Engineer: The target is the EscF/YscF/HrpA family type III secretion system needle major subunit from Acanthopleuribacteraceae.

Target sequence: MPLNFTNVNDNLTSVVNTVEDAMLADLNNFDPQTASSADLISMQVGLQKWTLATNLQTNALKTLGDGLKNTVSNVR

Starting minibinder: SSKKEIKEFSKELLEEYKEFKKSLKKTAKSMIKVIKKVIKKIARLKKLGVDEEVLDILDKILKQKLKDWKDILELDDDDDDDDDDDDD

Analyst: All structures and binding effects here are computed predictions that only experiments could confirm.

Engineer: The first round changes binder Asp76 to Trp, in the loop after the second helix. What happens?

Analyst: It is predicted to be neutral. Asp76 has no consistent partner, while Trp rests against target Gly65. The added contact brings no evident gain, so the starting design remains the template, the best design so far on which each substitution is made.

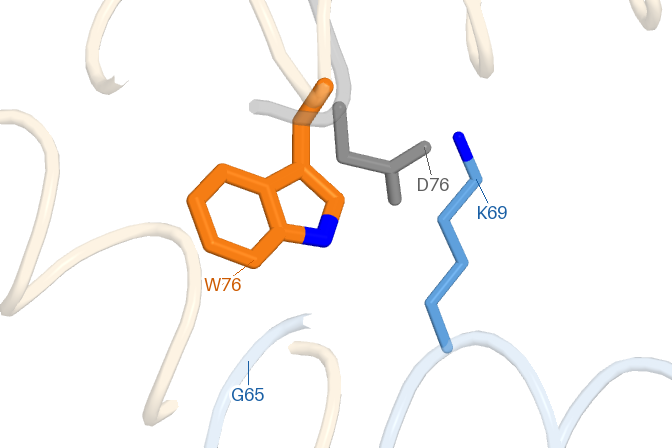
Asp76 to Trp near target Gly65 and Lys69, with the old side chain gray, the new one orange and target residues blue. In every panel, a dashed line is a polar contact in that particular model; some don't hold up in repeat predictions, and the text doesn't count them.

Engineer: What about Phe20 to Glu, in the binder's first helix?

Analyst: That is predicted to weaken binding severely. Phe20 sits among target Phe5, Leu61, Leu64, Gly65 and Leu68. The Glu variant cannot be placed reliably, so its contacts are unknown, but burying a charge in such a greasy patch is probably costly.

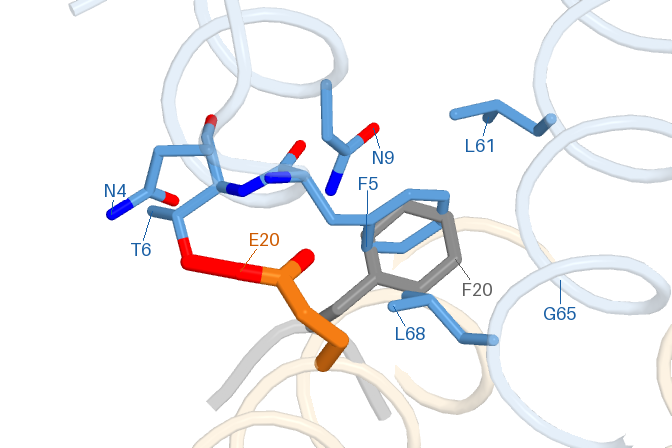
Phe20 to Glu, with target Phe5, Leu61, Gly65 and Leu68.

Engineer: And Tyr17 to Trp, one turn earlier?

Analyst: The substitution is predicted to leave binding essentially unchanged. Tyr17 lies against target Leu68, Lys69 and Val72, and Trp keeps these while reaching Gly65. A bigger aromatic ring seems to fit without adding much, so Tyr stays.

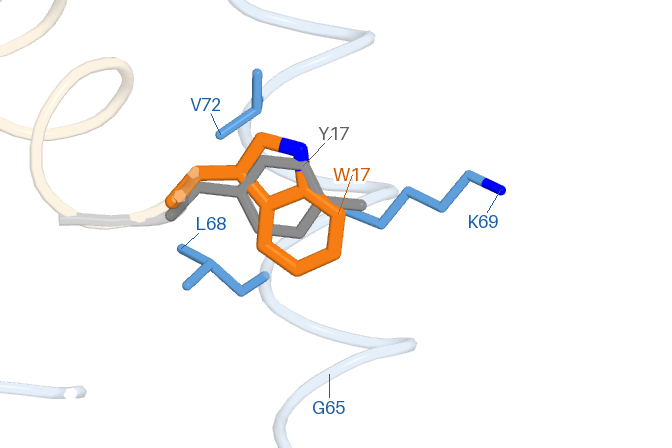
Tyr17 to Trp, with target Gly65, Leu68, Lys69 and Val72.

Engineer: How does Leu75 to Phe fare, just past the binder's second helix?

Analyst: It is predicted to boost binding. Leu75 only grazes target Lys69, whereas Phe settles onto Gly65 and Asp66. Glycine has no side chain, so it likely leaves a patch of exposed helix that a flat ring can cover. Phe75 joins the template.

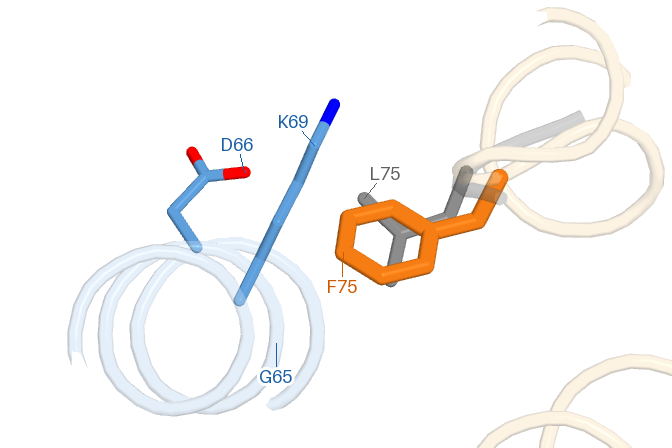
Leu75 to Phe, with target Gly65, Asp66 and Lys69.

Engineer: Next is Met31 to Gln, in the first helix.

Analyst: This is predicted to destabilize the complex. Met31 nestles against target Val16 and Trp50, and Gln trades that for a hydrogen bond to Glu20. Binder Lys65 and Asp68 also lose polar links to the target. The new bond apparently cannot repay the lost nonpolar packing, and Met is kept.

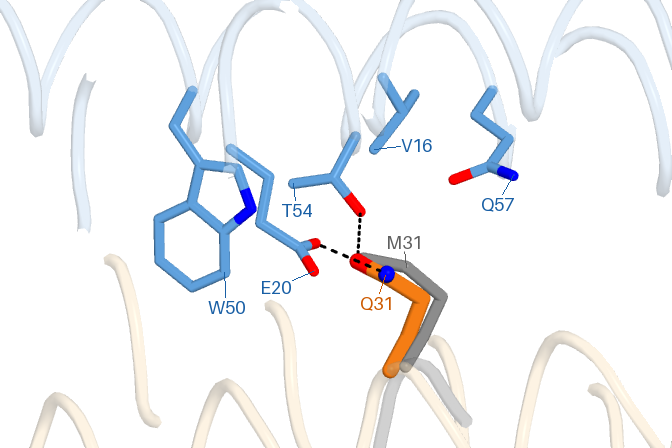
Met31 to Gln, with target Val16, Glu20 and Trp50.

Engineer: What does Leu55 to Trp do in the second helix?

Analyst: Its effect is predicted to be neutral. Leu55 just brushes target Leu47, while Trp spreads over Leu40, Met43, Gln44 and Leu47. However, binder Val50 leaves target Phe30 and Pro32, with binder Leu48 picking up Pro32. Gains and losses may cancel, and the template is unchanged.

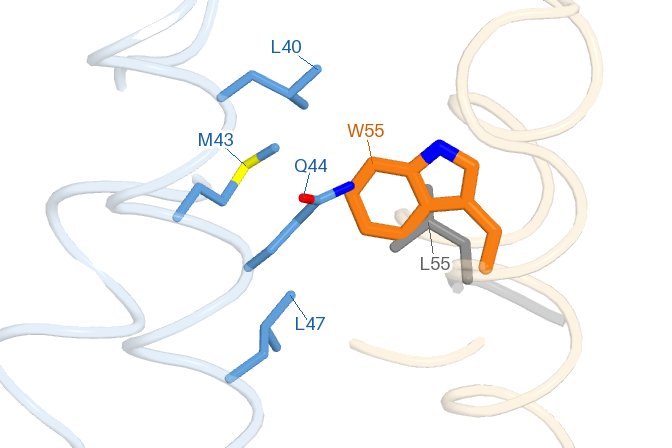
Leu55 to Trp, with target Leu40, Met43, Gln44 and Leu47.

Engineer: Back at binder position 20, what about Phe20 to Asp?

Analyst: Asp is predicted to diminish binding. It still touches target Phe5 and Leu68 but gives up Leu61, Leu64 and Gly65, and binder Glu16 and Ser23 lose hydrogen bonds nearby. A short, charged side chain seems a poor filler for this hydrophobic site. Why Glu fares even worse is unclear.

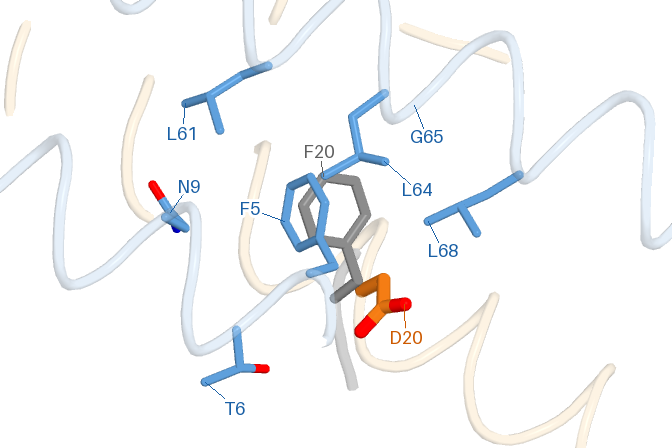
Phe20 to Asp, with target Phe5, Leu61, Leu64, Gly65 and Leu68.

Engineer: Now Lys41 to Arg, late in the first helix.

Analyst: That is predicted to neither strengthen nor weaken binding appreciably. Lys41 leans on target Leu27 and hydrogen bonds to Asn28. Arg keeps the Leu27 contact and bonds instead to the backbone of Leu27 and Phe30. Either long, positive hydrogen bond donor appears to serve, and Lys stays.

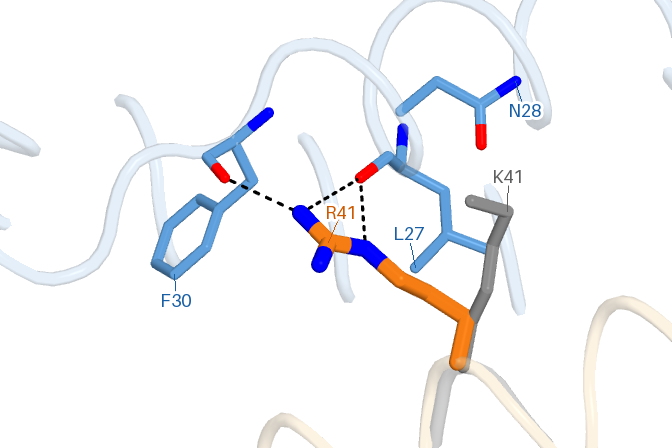
Lys41 to Arg, with target Leu27, Asn28 and Phe30.

Engineer: What comes of Tyr17 to Leu?

Analyst: The change is predicted to be deleterious. Leu holds on to target Leu68 and Lys69 but no longer reaches Val72, and farther off the salt bridge from binder Asp68 to target Lys62 disappears. Since Trp is tolerated, the site probably prefers a broad aromatic face.

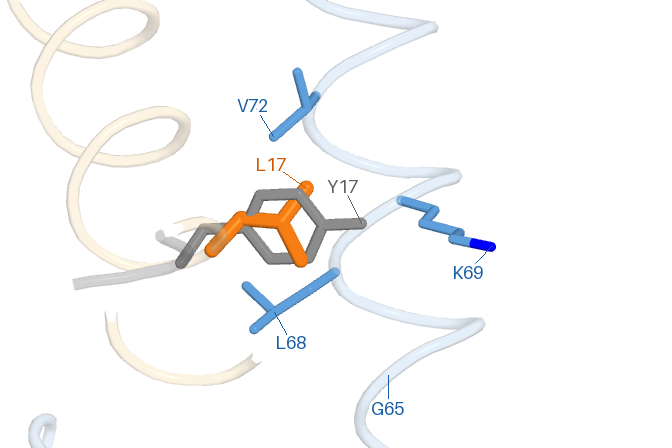
Tyr17 to Leu, with target Leu68, Lys69 and Val72.

Engineer: And Asp71 to Ser, toward the end of the second helix?

Analyst: It is predicted to weaken binding. Asp71 makes only glancing contact with target Lys62, and Ser has no lasting partner. Binder Asp68 also loses its salt bridge to Lys62, and binder Lys65 slips off target Thr54 and Thr58. Negative charge near Lys62 may help hold this stretch in place, even without close contact.

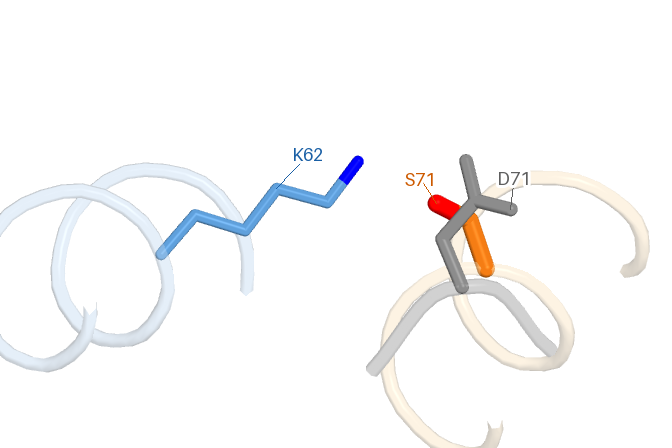
Asp71 to Ser, with target Lys62.

Engineer: How about Phe20 to Trp?

Analyst: Trp is predicted to destabilize the complex. It keeps most of the pocket contacts and hydrogen bonds to target Asn9, but loses Leu68, while binder Ser23 and Thr27 lose their own bonds to Asn9. The larger ring seems to disturb its neighbours. Together with the acidic variants, this suggests that both size and nonpolar character matter, and Phe remains.

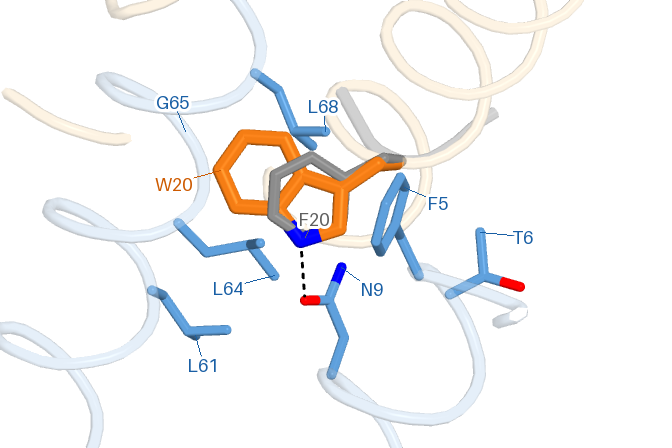
Phe20 to Trp, with target Phe5, Asn9, Leu61, Leu64, Gly65 and Leu68.

Engineer: What is the outcome for Ile72 to Trp, in the second helix?

Analyst: That substitution is predicted to diminish binding. Ile72 fits against target Thr58 and Lys62, whereas Trp shifts to Leu61 and Lys62. Binder Trp69 comes off Thr58 too, and the Asp68 salt bridge breaks. The extra bulk probably crowds an already well-packed spot.

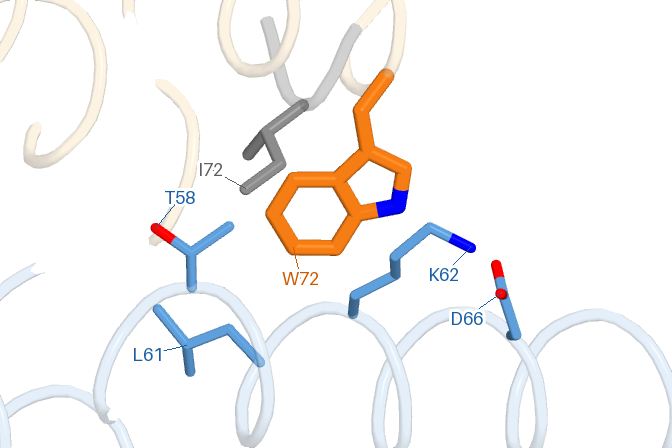
Ile72 to Trp, with target Thr58, Leu61 and Lys62.

Engineer: And if Lys41 goes to Tyr?

Analyst: It is predicted to be deleterious. Tyr still touches target Leu27, but the hydrogen bond to Asn28 is gone. Unlike Arg, it forms no replacement bond and carries no positive charge, and either could explain the difference.

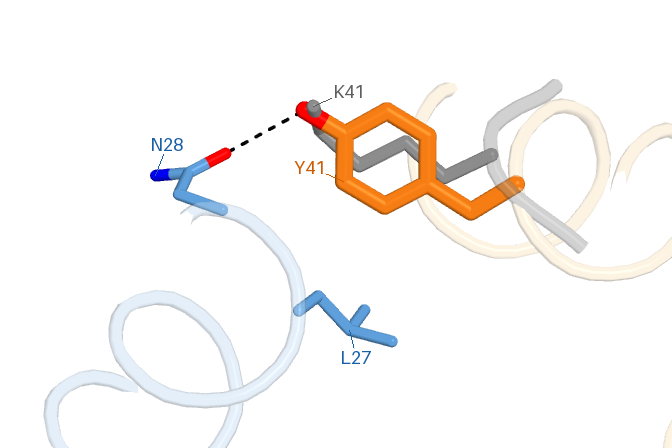
Lys41 to Tyr, with target Leu27 and Asn28.

Engineer: This round changes Lys65 to Gln, midway along the second helix.

Analyst: Gln is predicted to strengthen binding. Lys65 lies along target Thr54, Asn55 and Thr58, hydrogen bonding to Asn55 and Thr58. Gln instead tucks against Thr51 and bonds to its backbone and to Thr54, while binder Asp68 gains contact with Thr58. A shorter, neutral amide plausibly suits this polar but uncharged surface better. The template now carries Gln65 along with Phe75.

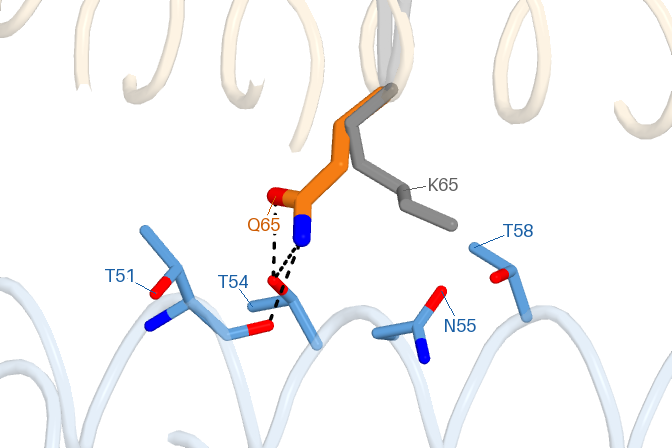
Lys65 to Gln, with target Thr51, Thr54, Asn55 and Thr58.

Engineer: What about Glu16 to Ile, in the first helix?

Analyst: This is predicted to weaken binding. Glu16 runs along target Leu3, Asn4 and Phe5 and hydrogen bonds to the backbone of Phe5 and Thr6. Ile retains only the Phe5 contact. A nonpolar side chain may be a poor neighbour for the exposed backbone at the start of the target's helix.

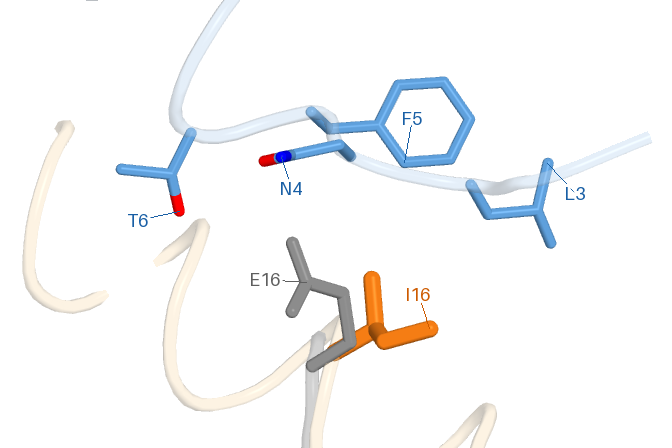
Glu16 to Ile, with target Leu3, Asn4, Phe5 and Thr6.

Engineer: How does Lys41 to Leu compare with the template?

Analyst: Leu is predicted to destabilize the complex substantially. Like Tyr, it touches target Leu27 without bonding to Asn28. In addition, binder Val38 loses target Met23 and Leu27, and binder Ile42 loses Leu47. That wider loosening, despite some new contacts elsewhere, may explain the larger penalty.

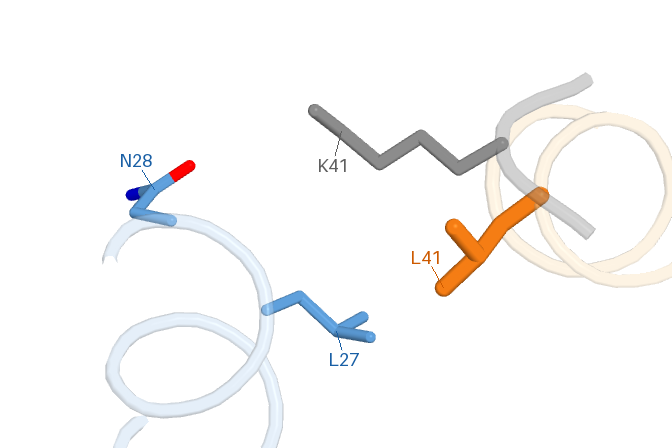
Lys41 to Leu, with target Leu27 and Asn28.

Engineer: And Tyr17 to Ile?

Analyst: It is predicted to be strongly deleterious. Ile touches target Phe5, Leu68 and Val72 but gives up Lys69, and binder Phe75 lifts off Gly65 and Asp66. As with Leu, an aliphatic side chain seems unable to stand in for the ring, and losing the Phe75 packing may deepen the cost.

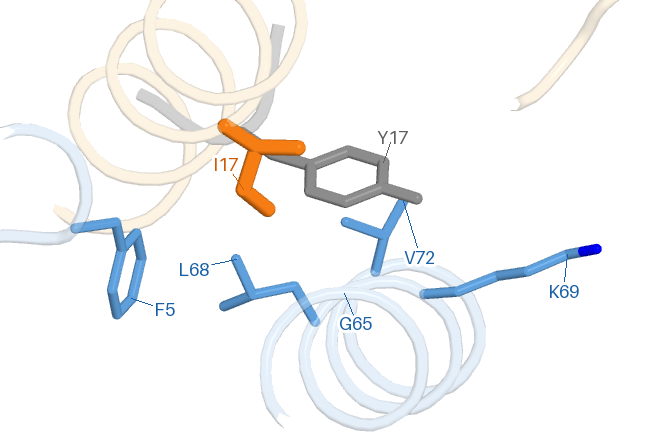
Tyr17 to Ile, with target Phe5, Leu68, Lys69 and Val72.

Engineer: What happens with Glu16 to Asp?

Analyst: It is predicted to be neutral, so Glu stays. Asp keeps only target Phe5, just as Ile does, so the lost contacts alone cannot explain the Ile penalty. Retaining negative charge near the start of a helix may be what counts. New contacts from binder Asp68 to target Lys62 and from binder Phe75 to target Lys69 could also compensate.

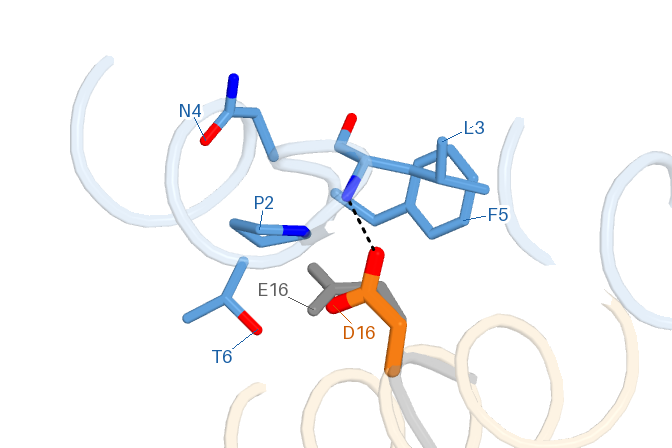
Glu16 to Asp, with target Leu3, Asn4, Phe5 and Thr6.

Engineer: Which design is best overall?

Analyst: The one combining Leu75 to Phe with Lys65 to Gln. It is predicted to bind far better than the starting design, and its interface is modelled with confidence.

Final sequence: SSKKEIKEFSKELLEEYKEFKKSLKKTAKSMIKVIKKVIKKIARLKKLGVDEEVLDILDKILKQQLKDWKDILEFDDDDDDDDDDDDD

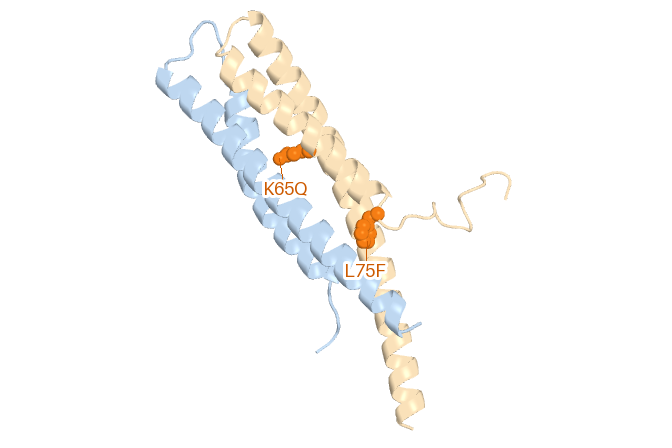
The final complex, with the target pale blue, the binder pale orange and the side chains that differ from the start as orange spheres.

Engineer: So what does this target want from a binder?

Analyst: The predictions favor well-fitted nonpolar side chains along its helices. On the binder, that means Phe20 in the pocket around target Phe5, Leu61 and Leu68, Tyr or Trp at position 17 over Leu68, Lys69 and Val72, Met31 against Trp50, a compact Ile72 beside Thr58, and Phe75 covering Gly65.

Around that core, they favor specific polar partners: an acid at binder position 16 near the target's N-terminus, Lys or Arg at 41 near Leu27 and Asn28, Gln at 65 against Thr51 and Thr54, and Asp71 near Lys62.

They disfavor acids at binder position 20, Gln at 31, Leu or Ile at 17, and the uncharged replacements tried at 16, 41 and 71. Extra bulk is no shortcut either: Trp is predicted to be neutral at 17, 55 and 76, and deleterious at 20 and 72.